Shaping a minibinder against MraZ

A lone tryptophan sits among the valines, leucines and tyrosines of a site on MraZ, a transcriptional regulator from Cyclonatronum. A 64-residue minibinder meets this site mainly through its second helix. Every structure and binding outcome described here is computed rather than measured.

Target sequence: MASFKGEYENAIDNKGRVCFPAKLRKVVTPEFQDQYVIVIATDPCLYVYPLDHWEEVRTKLSGLNSFNKTASLLKRKLLRNSVDVTLDKQNRVAFSPRQMAHAGLQDKAVFIGCDDRIEIWSPEYLEQADAEFTDEMFAASFEALLGSDPHLTNNHDD

Starting binder: SFFPFLSPETARRLLRALARLGRRAERAAEAGDPVEVDRAEKKMMIALLEAMVRGDEGVTDDDQ

Structure prediction before any mutation:
Amino acid sequence: MASFKGEYENAIDNKGRVCFPAKLRKVVTPEFQDQYVIVIATDPCLYVYPLDHWEEVRTKLSGLNSFNKTASLLKRKLLRNSVDVTLDKQNRVAFSPRQMAHAGLQDKAVFIGCDDRIEIWSPEYLEQADAEFTDEMFAASFEALLGSDPHLTNNHDD
Amino acid sequence: SFFPFLSPETARRLLRALARLGRRAERAAEAGDPVEVDRAEKKMMIALLEAMVRGDEGVTDDDQ
Repeated sequence: MASFKGEYENAIDNKGRVCFPAKLRKVVTPEFQDQYVIVIATDPCLYVYPLDHWEEVRTKLSGLNSFNKTASLLKRKLLRNSVDVTLDKQNRVAFSPRQMAHAGLQDKAVFIGCDDRIEIWSPEYLEQADAEFTDEMFAASFEALLGSDPHLTNNHDD
Repeated sequence: SFFPFLSPETARRLLRALARLGRRAERAAEAGDPVEVDRAEKKMMIALLEAMVRGDEGVTDDDQ
């Protein structure tokens, strides 16, 4: 099973294509090294899964649809934000205008291996996300210093 | 269990997180805030996706 790691930066050409890093492709099952699913994430980045990993997701998702309306709505939302892609003969991925806009992609893309997925960021949005993470760590430290009790903080304000 | 690929304890945690996000989306809809509706629904979508990809390890006790 593929496990992704490392950080790789490549230029996006004037047609919105970028070379998919070989070190990330080569850990994917050979039959799927050119077949991926791109998901528009909540973070200002793109999530990328090999198609064989995605087939497991589809199986689990199909098992949920028969049981409630919420599962059906979430499946629709996921599929609307997901696009199958096949790399070209030069191992480049092409981004849609919607994907480019969401992730702030212009002239460079940063590919980050995150174990079971790859994330694609613009350098600018990645820097902002790193800065926001540091601020959240400081906030969490103040909450721990103030002695937040899970019993007191786990009340009905859900 | 709604999520047979999760332990029962983890499935309950995911259901609670989805319920919180669902109520957030409902309040945003009542306030006429479609951007916040979309954000809350995408968080639900990603929470479910992470659980399907990573099993129990994909479920966090996130209060956002």

Each variant carries substitutions in the template, the best binder design so far.

1. What happens when R20Q, E41W and M45L are made together? The variant is predicted to bind far more weakly. Binder R20 has no steady target contact, but E41 forms a salt bridge with target K77, and M45 lies against target K77, L78 and N81. Losing that charge pair or the methionine's reach may matter, but the variant cannot be placed reliably and the effects cannot be separated.

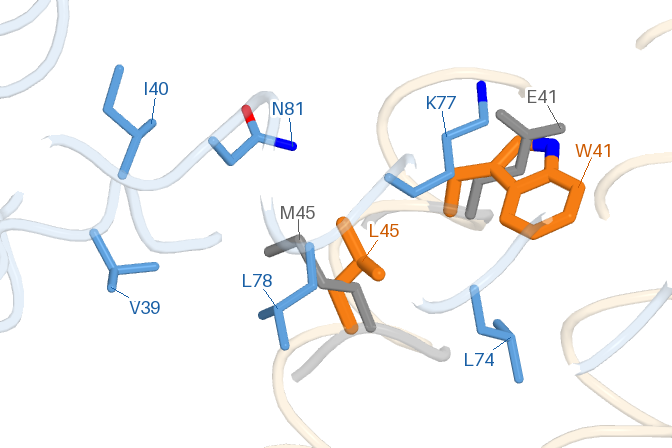
M45L and E41W near target K77, L78 and N81, with old side chains gray, new ones orange and target residues blue. Each close-up shows one of several predicted models, with close polar atoms joined by dashes; the discussion ignores those that don't recur across predictions.

2. What does M44V do alone? Predicted binding is weaker. Binder M44 rests against target L74, while the valine variant's placement is uncertain. Valine is shorter and less suited to a helix, so it may miss the leucine or unsettle the second helix.

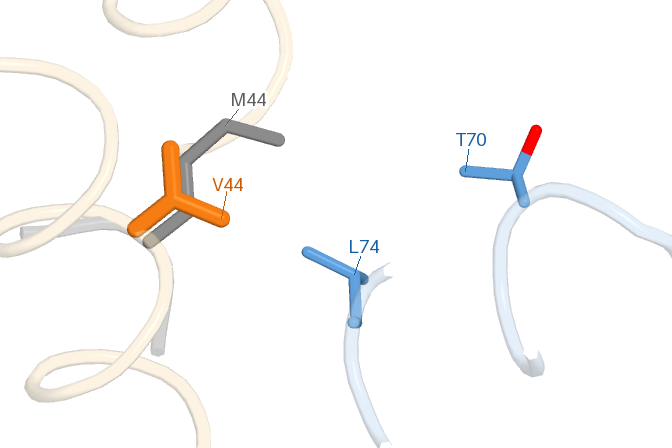
M44V with target T70 and L74.

3. How does E50D, which shortens an acidic side chain, fare? It is predicted to bind more tightly and becomes the template. Both acids form a salt bridge with target R117, so the contacts alone do not explain the gain. Aspartate may hold the pairing with less flexibility to give up.

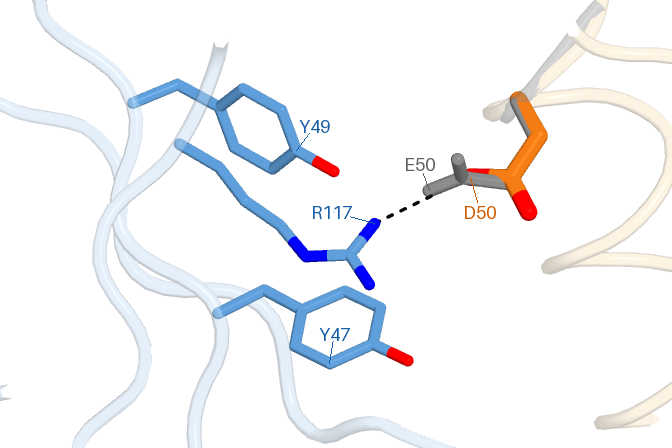
E50D with target Y47, Y49 and R117.

4. What follows from L49A? Modelled binding is far weaker, with no dependable placement. Binder L49 nestles among target Y49, W54, V57 and L78. Alanine's methyl group probably leaves much of this hydrophobic pocket empty.

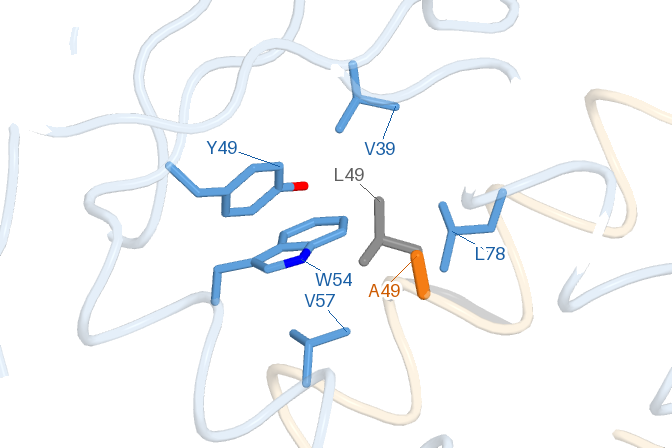
L49A overlaid on the template's pose, with target Y49, W54, V57 and L78.

5. And what of L49M, D50K and V53T together? This variant is predicted to bind far more weakly, and its position is unresolved. Methionine reshapes the pocket-filling residue, lysine puts a positive charge where an acid pairs with target R117, and threonine adds a hydroxyl where valine meets target Y49 and D116. Charge repulsion is plausible, but any of the three could contribute.

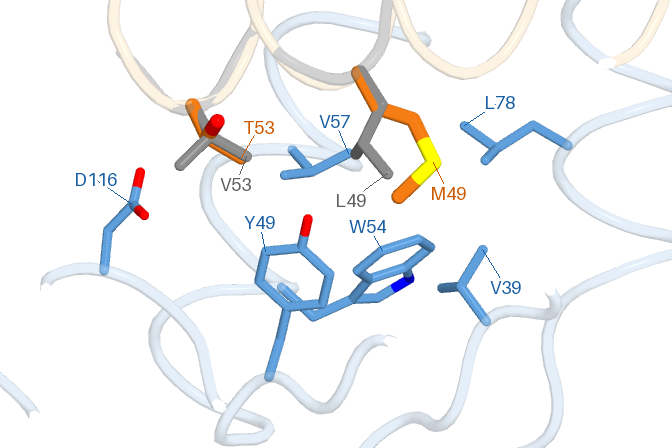
L49M and V53T overlaid on the template's pose, with target Y49, W54 and D116.

6. Where do E41Q, K43Q and V53A lead? They lead to far weaker predicted binding. Binder Q41 still touches target K77 but loses the salt bridge, and Q43 keeps the contact with target T42. Binder A53 only grazes target Y49 and D116, where valine sits snugly, and binder L18 loses contact with target L74. Looser packing and the missing charge pair may both count.

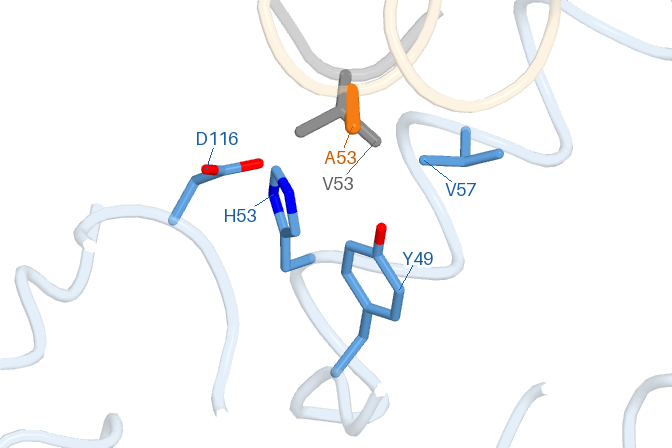
V53A with target Y49, H53, V57 and D116.

7. How does the binder respond to F2Y, D38I and R54Y? It is expected to bind far more weakly. In the template, F2 touches target N68, while D38 and R54 form salt bridges with target K77 and D116 respectively. Removing both charges could be costly, although no trustworthy model of the complex shows which substitution matters.

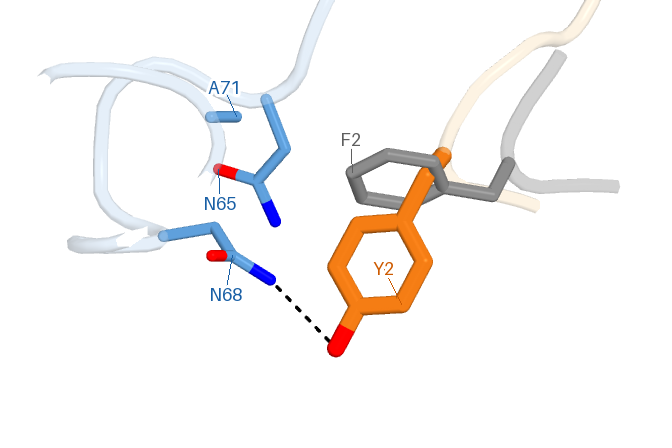
F2Y with target N65, N68 and A71.

8. Does K43G make a difference? Predicted binding is about the same, and the template keeps K43. The lysine leans on target T42, which glycine scarcely reaches, suggesting that this contact contributes little.

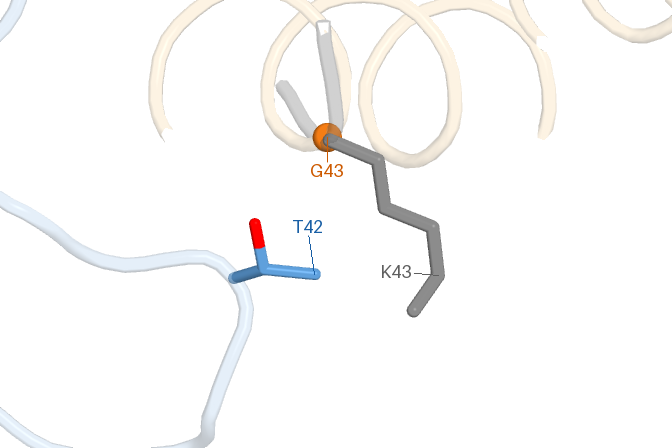
K43G with target T42.

9. What comes of the polar substitution I46N? The variant is predicted to bind more weakly. Isoleucine sits against target A41 and Y47, whereas asparagine makes a hydrogen bond to target T42. Elsewhere, binder V53 gains contact with target H53, and binder K42 is no longer near target R98. These changes apparently do not repay the lost nonpolar packing.

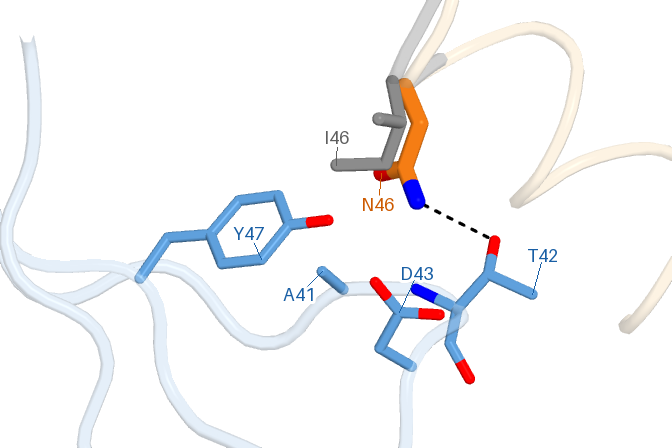
I46N with target A41, T42 and Y47.

10. What about K42H? Computed binding is tighter, and this variant becomes the template. Lysine holds a positive charge near target R98. Histidine, usually neutral, instead hydrogen-bonds to the backbone of target I40 and fits against I40, T42, K77 and N81. Less repulsion and a closer fit seem to outweigh the accompanying loss of binder E41's salt bridge with target K77.

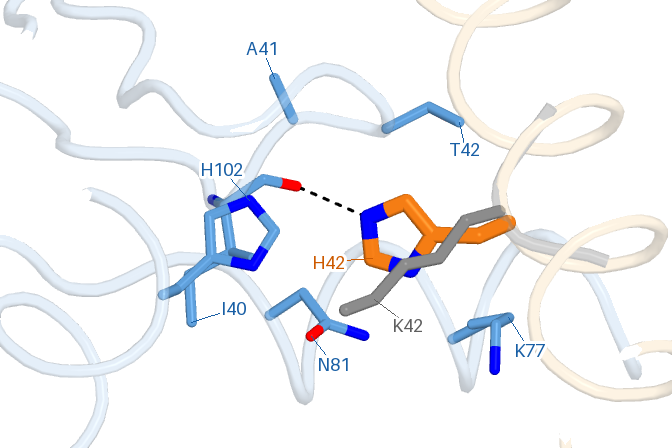
K42H with target I40, T42, K77 and N81.

11. Does lengthening an acid with D38E matter? Predicted binding is essentially unchanged, so D38 stays. Either acid pairs with target K77, whose flexible side chain may accommodate both. Binder H42 gains a hydrogen bond to the backbone of target A41 but loses contact with K77, and binder R54 approaches the like charge of target R117.

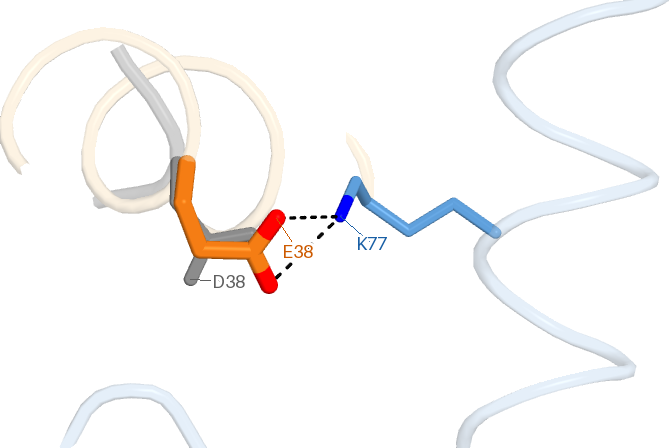
D38E with target K77.

12. What is the effect of H42V? The variant is predicted to bind far more weakly and cannot be positioned with confidence. Valine's side chain cannot reproduce histidine's hydrogen bond to target I40 and offers less surface to target T42, K77 and N81. Merely avoiding a positive charge here appears insufficient.

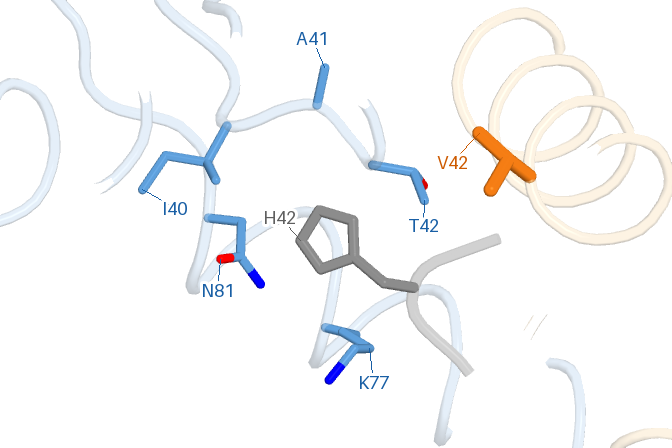
H42V overlaid on the template's pose, with target I40, T42, K77 and N81.

13. How does adding a charge through V35K play out? Modelled binding stays about level, and the template is retained. Neither valine nor lysine makes steady contact with the target from this part of the second helix, which probably explains the indifference.

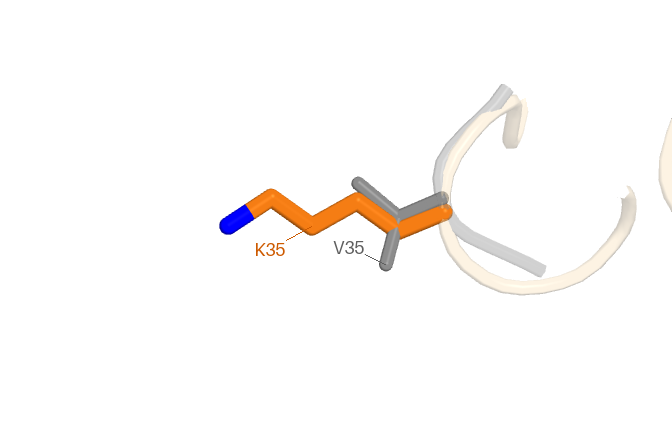
V35K, with no target residue close enough to be drawn.

14. What do F2Q, A17R and V37A do together? The variant is predicted to bind more tightly, and all three enter the template. Binder position 2, in a loop, only brushes target L64 and N68 before and after, and helical positions 17 and 37 have no steady target partner. Binder R54 comes near the like charge of target R117. These contacts do not explain the gain, and no single substitution can be credited.

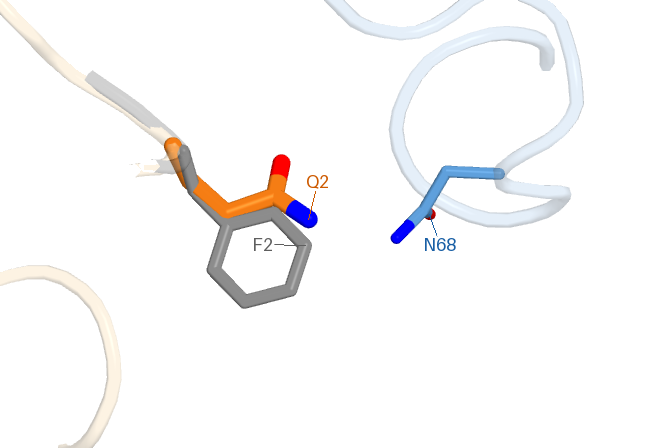
F2Q with target N68.

15. How do D38Y, R39Y and E41K compare with the template? Predicted binding is weaker. Binder Y38 gives up the salt bridge with target K77, and K41 hardly reaches that lysine. Binder Y39, Q2 and L49 gain contacts with target T42, N68 and L78 respectively, while binder H42 loses its packing against target I40. Removing two acids and adding a lysine beside target K77 plausibly outweighs the gains.

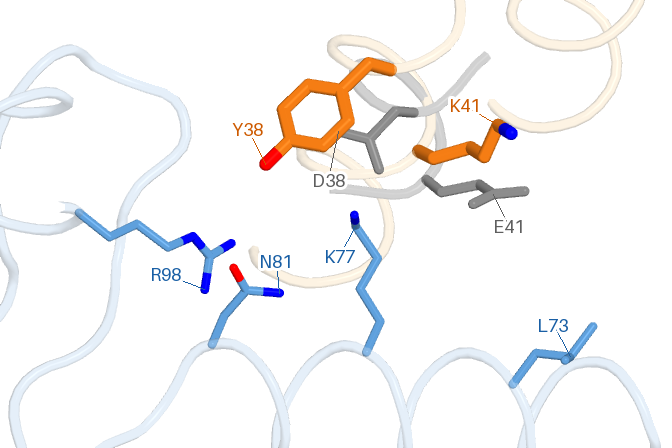
E41K and D38Y with target L73, K77, N81 and R98.

16. What results from R24E, E41Q and M52L? The variant is predicted to bind about as tightly as the template, which stays. Binder position 24 has no steady target contact, and Q41 touches target K77 as E41 does, with no salt bridge left to lose. Like methionine, L52 lies against target V57, K60 and L61 and keeps a backbone hydrogen bond to K60. Binder L49 trades target V57 for L78, leaving a broadly similar interface.

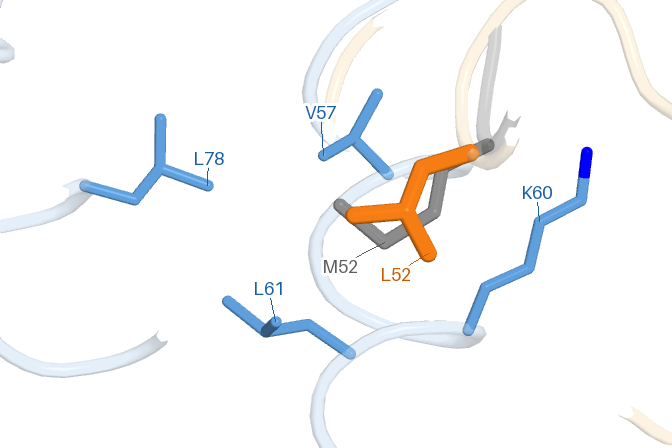
M52L with target V57, K60, L61 and L78.

The best design carries F2Q, A17R, V37A, K42H and E50D. Its interface is modelled with confidence, and it is predicted to bind far more tightly than the start.

Final binder: SQFPFLSPETARRLLRRLARLGRRAERAAEAGDPVEADRAEHKMMIALLDAMVRGDEGVTDDDQ

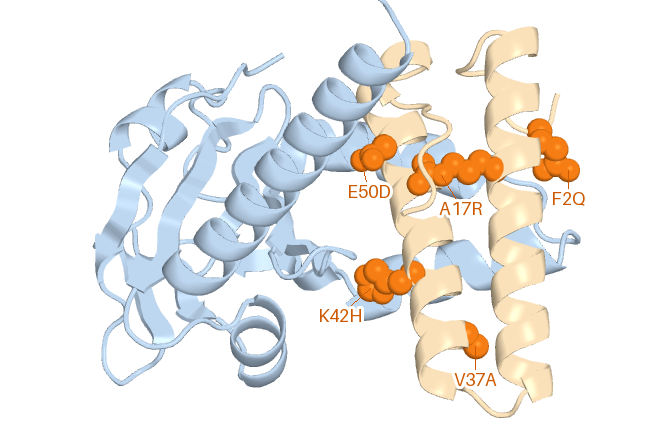
The final complex, with the target pale blue, the binder pale orange and side chains that differ from the start as orange spheres.

What, then, does MraZ want from a binder? The predictions favor a helix with a substantial hydrophobic face: leucine at 49 for the pocket around target W54, isoleucine at 46 against target A41 and Y47, and methionine at 44 against target L74. Binder M45, M52 and V53 extend that face, although they are varied only in combinations, and leucine appears acceptable at 52.

Around this face, the predictions favor histidine at binder position 42 to reach the backbone of target I40, aspartate at 50 for target R117, either acid at 38 for target K77 and, less certainly, arginine at 54 for target D116. Binder positions 35 and 43 appear tolerant. The models disfavor shrinking the central hydrophobic side chains or making them polar, putting valine at 42, and setting positive charges against target K77, R98 or R117 from positions 41, 42 or 50.